The target is a DUF5666 domain-containing protein from Pseudoalteromonas.

Target sequence: MAIPGLIRNFESDTPLPANRFVAADIGDFMATNATGIQSPILGVTEQGTDKKLRVDVVMTQLAPIELGGDFAGGEYAVSDSEGRAIPLDPAAHTEDTEIHVAGKVLEKGDAGTIVDIHIAPFVIIK

Starting minibinder sequence: SALAQFYAGEEEREFAAMQEENLRFNGLSEADIREFARMAEQALRRMQQEEEPSEEVRRGEMPPHKMYLLTWAFIREKARQ

Computed backbone of the complex, before any changes:
Amino acid sequence: MAIPGLIRNFESDTPLPANRFVAADIGDFMATNATGIQSPILGVTEQGTDKKLRVDVVMTQLAPIELGGDFAGGEYAVSDSEGRAIPLDPAAHTEDTEIHVAGKVLEKGDAGTIVDIHIAPFVIIK
Amino acid sequence: SALAQFYAGEEEREFAAMQEENLRFNGLSEADIREFARMAEQALRRMQQEEEPSEEVRRGEMPPHKMYLLTWAFIREKARQ
């Protein structure tokens, strides 16, 4: 029997959409949009921000993520400039010292669709 | 599990296990992980002494996002050595 994933509530200075990666922001329990492979990923927004700029973030297990690129299935994901999942391409980031991986997208999906990601943040340091 | 000590709930302990795997993925030994746990415990004690600690901190639990940030900082520090 699966244990439900960890969800925590954060505040944001700006509206955040649903189904996007978020990064830690300056301040206690603050979140901001993830903007790329250097963003340290906290998790995925569930509903996006409410009228008071509070947001629930899924931090473990499966969450629906919007794709910013095409996935073949079974690939690790990093953030694009808008917090959408794009596949990690190890050849494309040879100059970066840190790559923040958000998890693994297990199914095939096209850019612009929403699929599940298995949230498993880790960092690759070169 | 060295990081399970920071949480009573199963969801949070799963999160702690993920942070331990992040450390192991980056080549840190069991001794390094115990060193990290001691650092996290010290950080939690400082947070408990703040003027208005959160409910988690009052219970002696590390907020999960702070555990992640501490894990990342520790990995970066070890990579520089």
């Amino acid at each position: 029997m699966a244990i439900p994933g960890l969800i925590r509530n954060f505040e944001s200075d700006t509206p955040l959409p649903a189904n996007r990666f978020v990064a830690a922001d300056i301040g206690d329990f603050m979140a901001t949009n993830a903007t790329g492979i250097q963003s340290p990923i906290l998790g995925v927004t569930e509903q996006g921000t409410d009228k008071k700029l509070r947001v629930d973030v899924v931090m473990t297990q499966l969450a629906p993520i919007e794709l910013g690129g095409d996935f073949a299935g079974g690939e690790y994901a990093v953030s694009d400039s808008e917090g959408r999942a794009i596949p990690l391409d190890p050849a494309a980031h040879t100059e970066d010292t840190e790559i923040h991986v958000a998890g693994k997208v297990l199914e095939k999906g096209d850019a612009g669709t929403i699929v599940d990601i298995h949230i498993a943040p880790f960092v690759i340091i070169k | 599990s060295a990081l399970a000590q920071f949480y009573a709930g199963e969801e949070e302990r799963e999160f702690a296990a993920m942070q331990e795997e992040n450390l192991r993925f980056n080549g840190l030994s069991e001794a390094d992980i115990r060193e990290f746990a001691r650092m996290a415990e010290q950080a939690l004690r400082r947070m408990q002494q703040e003027e208005e600690p959160s409910e988690e901190v009052r219970r002696g639990e590390m907020p999960p996002h702070k555990m992640y940030l501490l894990t990342w900082a520790f990995i970066r520090e070890k990579a520089r050595q």

Every structure and binding effect here is computed rather than measured.

The first design carries P64D, replacing a proline in binder helix 4 that rests against the target's Leu6 and Met59. Predicted affinity for this variant goes down. It has no reliable bound arrangement to inspect, but a carboxylate is probably costly to bury against two nonpolar side chains.

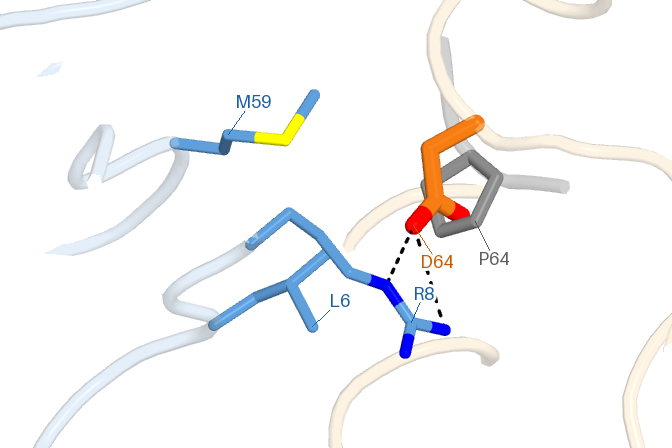
P64D beside target Leu6, Arg8 and Met59, with the old side chain gray, the new one orange and target residues blue. Throughout, dashed lines are the polar contacts of just the one model drawn; a bond that most other predictions lack is treated as absent in the text.

P64F puts an aromatic ring in place of the same proline, next to target Leu6 and Met59. As far as binding goes, it is predicted to be detrimental. The binder's placement is again uncertain. Hydrophobicity alone seems insufficient, and proline's compact shape or constrained backbone may matter.

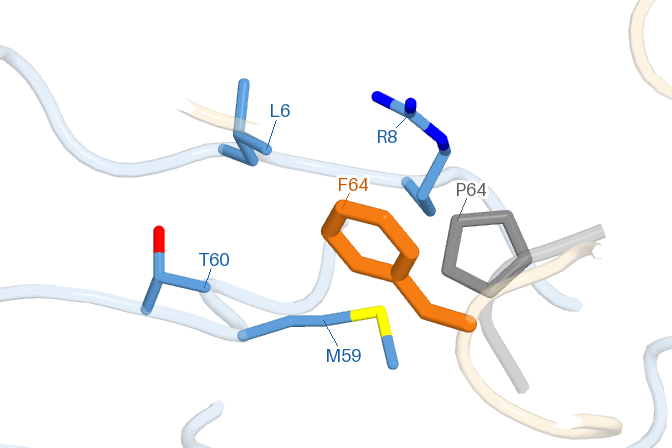
P64F with target Leu6, Arg8, Met59 and Thr60.

One residue along, binder His65 lies against target Phe10 and Phe29. When the binder is modified through H65I, its computed affinity falls. No dependable complex emerges, though a branched aliphatic group may be a poor substitute for a flat ring among aromatics.

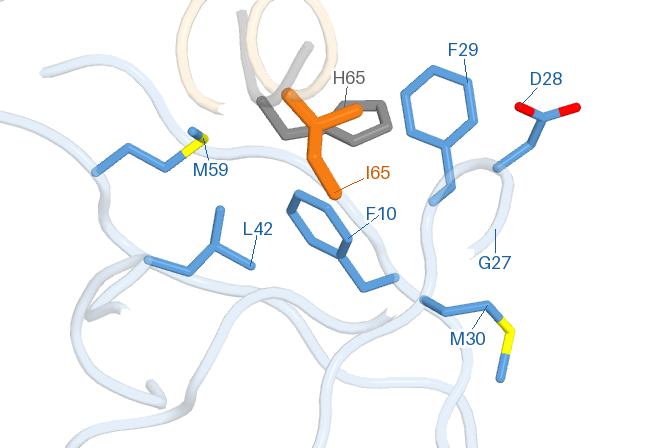
H65I amid target residues including Phe10, Phe29 and Leu42.

In helix 1, M18Q swaps a methionine touching target Thr60, Ala120 and Pro121 for a polar residue of similar length. With it included, the binder is expected to track the running best closely. Gln18 only grazes target Met59, Thr60, Ile119 and Ala120, suggesting that the methionine's packing contributes little. The starting design stays in place.

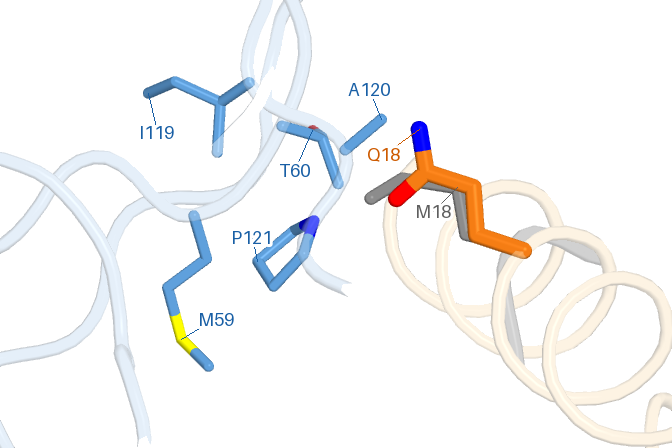
M18Q with target Met59, Thr60, Ile119, Ala120 and Pro121.

H65L returns to the histidine beside target Phe10 and Phe29. This mutation is expected to weaken the complex. As with isoleucine, the binder cannot be placed with confidence, so the trouble may lie more in losing the ring than in where the side chain branches.

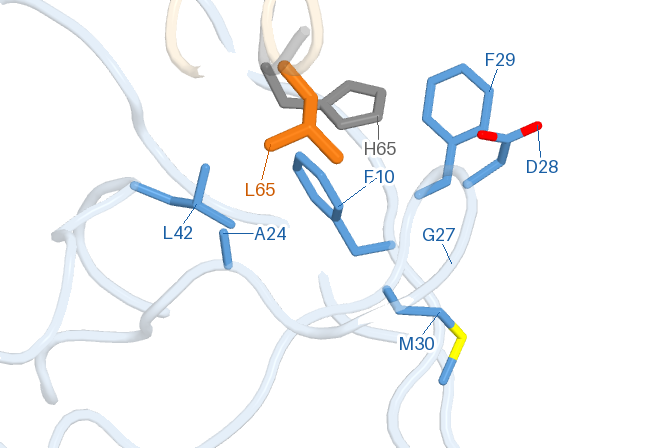
H65L amid target residues including Phe10, Ala24 and Phe29.

Y68I replaces a helix 4 tyrosine that sits on target Pro40 and Pro121. The modeled complex suggests that it tightens binding relative to the running best. Ile68 meets target Leu42 instead, while binder Phe15 loses contact with target Met59. A smaller, wholly nonpolar group probably fits better against that strand leucine. Y68I is carried forward.

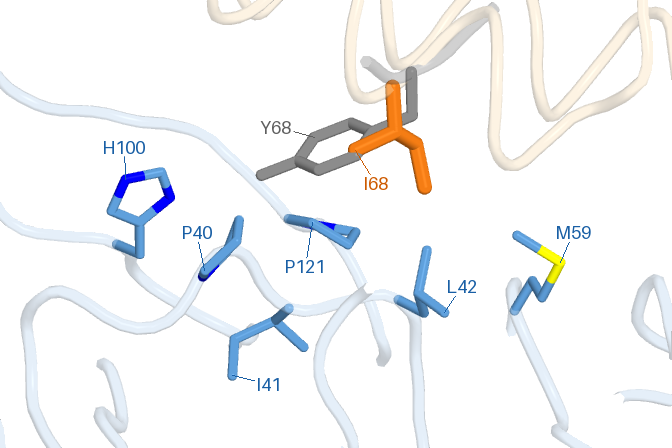
Y68I with target residues including Pro40, Leu42 and Pro121.

On that background, N26V removes a helix 1 amide that hydrogen-bonds to the backbone of target Val123. Predicted affinity drops. Val26 touches target Phe122 but cannot make that bond, and binder Asn22 loses its own bond to the same valine. Binder Phe25 shifts from target Ile124 to target Tyr76, and binder Pro63 leaves target Phe29. The amide likely helps hold the helix in register along the strand.

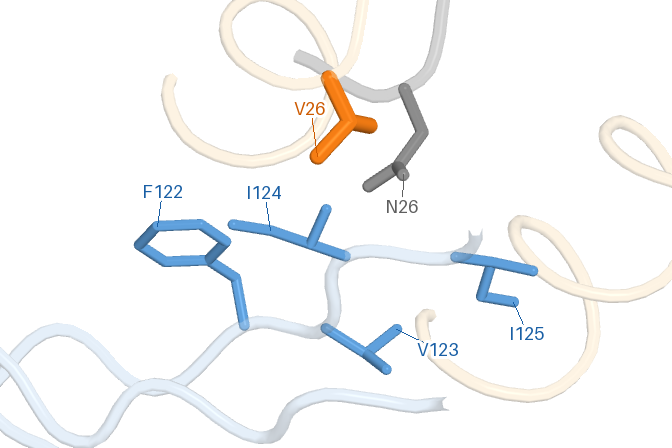
N26V alongside target Phe122, Val123, Ile124 and Ile125.

P64S puts a small polar residue at the proline, which in the running best contacts target Leu6, Arg8 and Met59. For binding, it is predicted to be strongly detrimental. Ser64 keeps only the Met59 contact, and a new one between binder Glu11 and target Pro4 does not compensate. The ring's snug fit and rigidity are probably both missed.

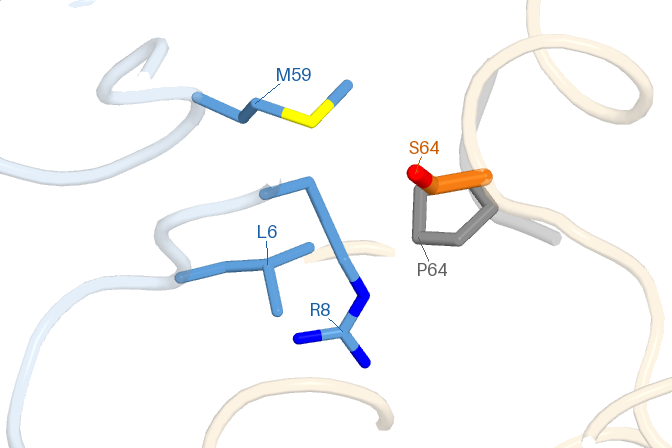
P64S with target Leu6, Arg8 and Met59.

P64D now appears alongside Y68I, again removing the proline from target Leu6, Arg8 and Met59. With the binder modified this way, computed affinity falls steeply. There is no trustworthy complex to examine, but any attraction to the target arginine seems unable to make up for the lost proline.

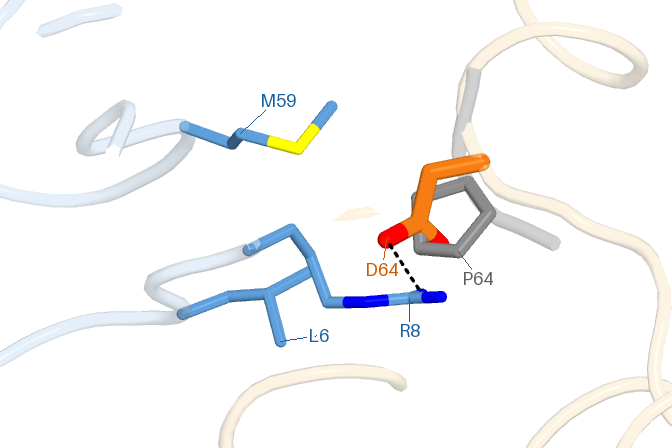
P64D on the Y68I background, with target Leu6, Arg8 and Met59.

E10P changes a helix 1 glutamate that has no consistent target contact in the running best. As long as it is included, the binder is predicted to outbind that design. Pro10 settles against target Ile3, and binder Ser54, in a loop, picks up target Phe29. The added nonpolar contact may help, as may a more constrained backbone. E10P is kept along with Y68I.

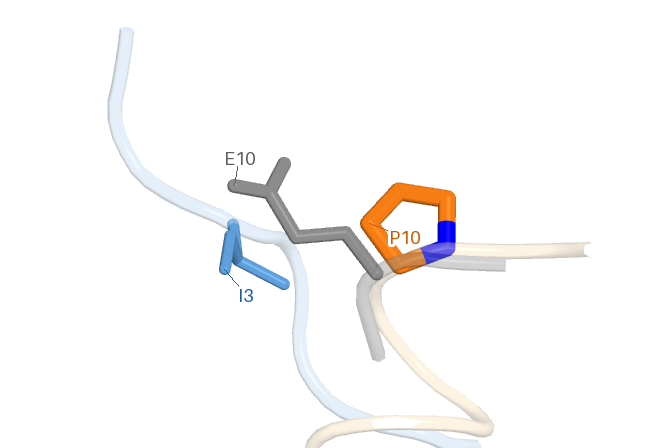
E10P next to target Ile3.

W72I trims a helix 4 tryptophan that hydrogen-bonds to target Glu98 and His100 and lies against both, as well as target Val123. The mutation is expected to strengthen the complex greatly. Ile72 contacts target Pro40 and His100, with neither hydrogen bond. The contacts alone do not explain so large a gain; perhaps the smaller side chain lets the helix seat more comfortably. W72I joins the running best.

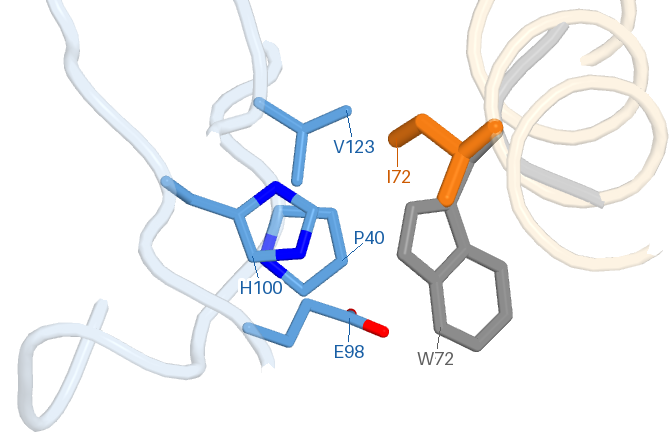
W72I with target Pro40, Glu98, His100 and Val123.

I72L exchanges that isoleucine, on target Pro40 and His100, for its isomer. The modeled complex suggests essentially no change in binding. Leu72 keeps both contacts and adds target Val123, and binder Arg76 gains packing against target Glu98. Meanwhile binder His65 and Leu69 lose target Leu42 and Ala24, respectively. The gains and losses plausibly cancel, and isoleucine stays.

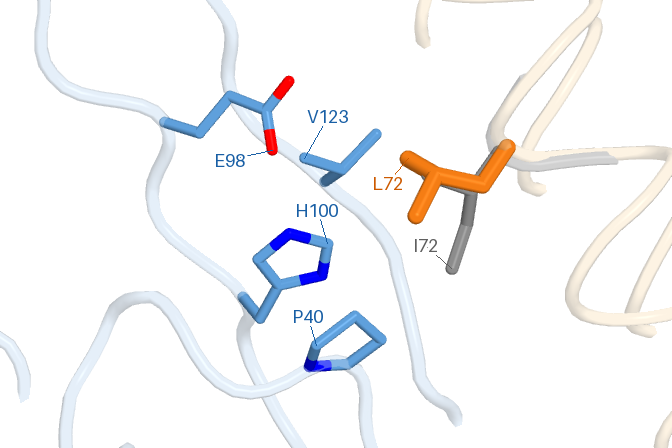
I72L with target Pro40, Glu98, His100 and Val123.

Back in helix 1, N22I replaces an asparagine that leans on target Phe122 and hydrogen-bonds to the backbone of target Val123. Predicted affinity goes down sharply. Ile22 retains only the Phe122 contact, and binder Asn26 also loses its backbone bond. Binder Met18 and Phe25 part from target Ile119 and Ile124, respectively, and binder Glu50 comes near the like charge of target Asp28. Losing this polar anchor appears to unsettle much of the helix.

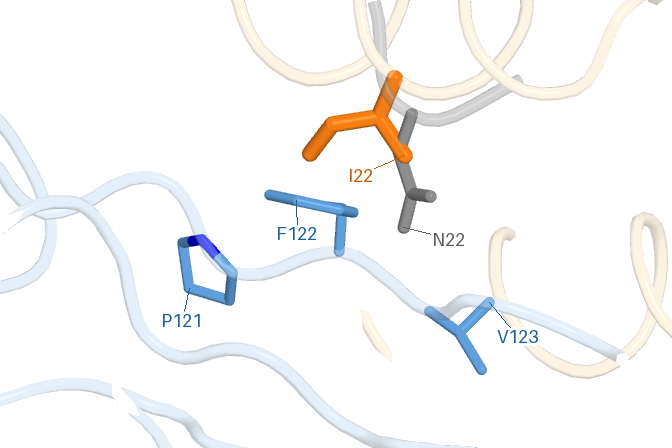
N22I beside target Pro121, Phe122 and Val123.

N22L puts leucine at the same asparagine, by target Phe122 and Val123. In terms of predicted binding, it is detrimental. Leu22 still touches Phe122, but the hydrogen bond is gone, binder Met18 and Phe25 lose the same partners, and binder Pro64 loses target Arg8. Since leucine suits helices well, the missing amide is the likelier common cause.

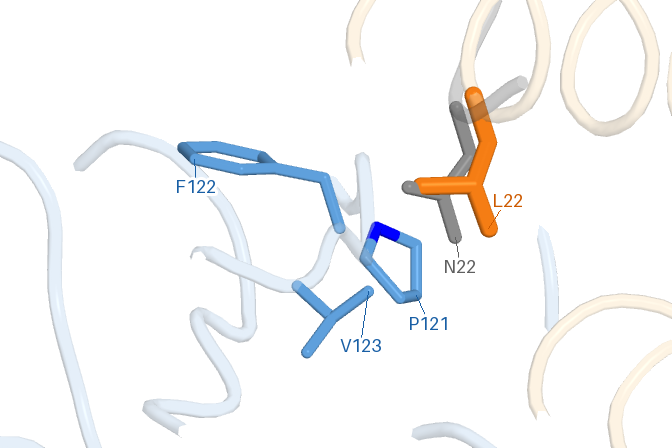
N22L beside target Pro121, Phe122 and Val123.

H65W enlarges the helix 4 ring that now touches target Phe10, Phe29 and Leu42. With this modification, computed affinity holds steady. Trp65 keeps both phenylalanines and trades Leu42 for target Asp28, while binder Lys66 loses its salt bridge to that aspartate and binder Pro64 loses target Arg8. Set against the aliphatic variants on the starting design, this suggests that the site favors an aromatic ring. Histidine is retained.

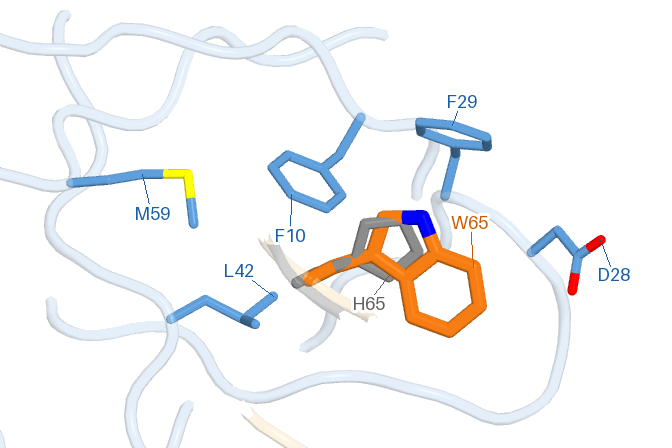
H65W with target Phe10, Asp28, Phe29, Leu42 and Met59.

E12L removes a helix 1 glutamate that contacts target Leu6 and forms a salt bridge with target Arg8. The modeled complex suggests that binding is about the same as in the running best. Leu12 stays on Leu6, and binder Glu61 takes over the salt bridge, which may offset the loss. Binder Glu11, Ser54 and Pro64 lose contact with target Leu6, Phe29 and Arg8, respectively. The mutation is not kept.

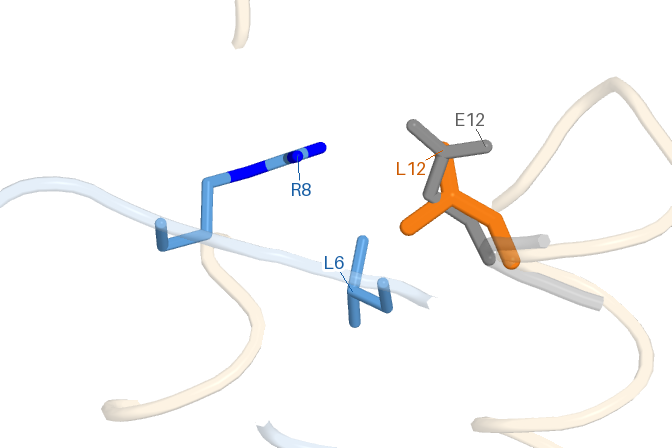
E12L with target Leu6 and Arg8.

The best design of the series combines E10P, Y68I and W72I. It is predicted to bind far better than the start, with a confidently modeled interface.

Final sequence: SALAQFYAGPEEREFAAMQEENLRFNGLSEADIREFARMAEQALRRMQQEEEPSEEVRRGEMPPHKMILLTIAFIREKARQ

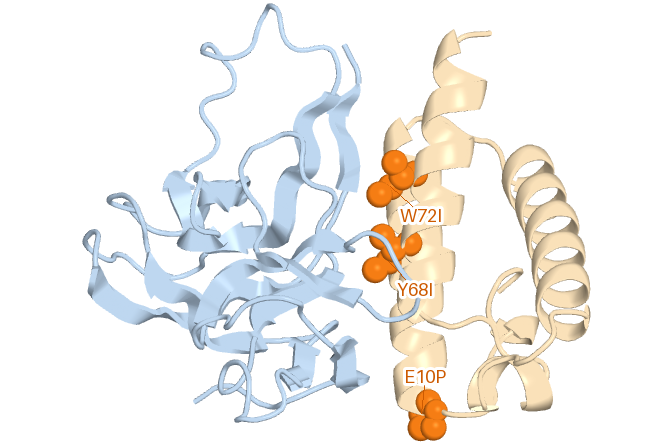
The whole final complex, with the target pale blue, the binder pale orange and the side chains from E10P, Y68I and W72I as orange spheres.

The predictions favor a binder that meets this target mainly through helices 1 and 4. On helix 4, they favor Pro64 against target Leu6, Arg8 and Met59, and an aromatic ring at position 65 against target Phe10 and Phe29. Further along, medium aliphatic side chains do better than large aromatics: isoleucine at 68 by target Leu42, and isoleucine or leucine at 72 by target Pro40 and His100.

On helix 1, they favor Asn22 and Asn26, whose amides bond to the backbone of target Val123. Proline is preferred over glutamate at binder position 10, although its contact with target Ile3 is not a steady feature of the final complex. Binder positions 12 and 18 each tolerate the one substitution tried. The changes to avoid, on these predictions, are replacing the binder's Pro64, making its position 65 aliphatic, and trading either asparagine's hydrogen bond for hydrophobic contact.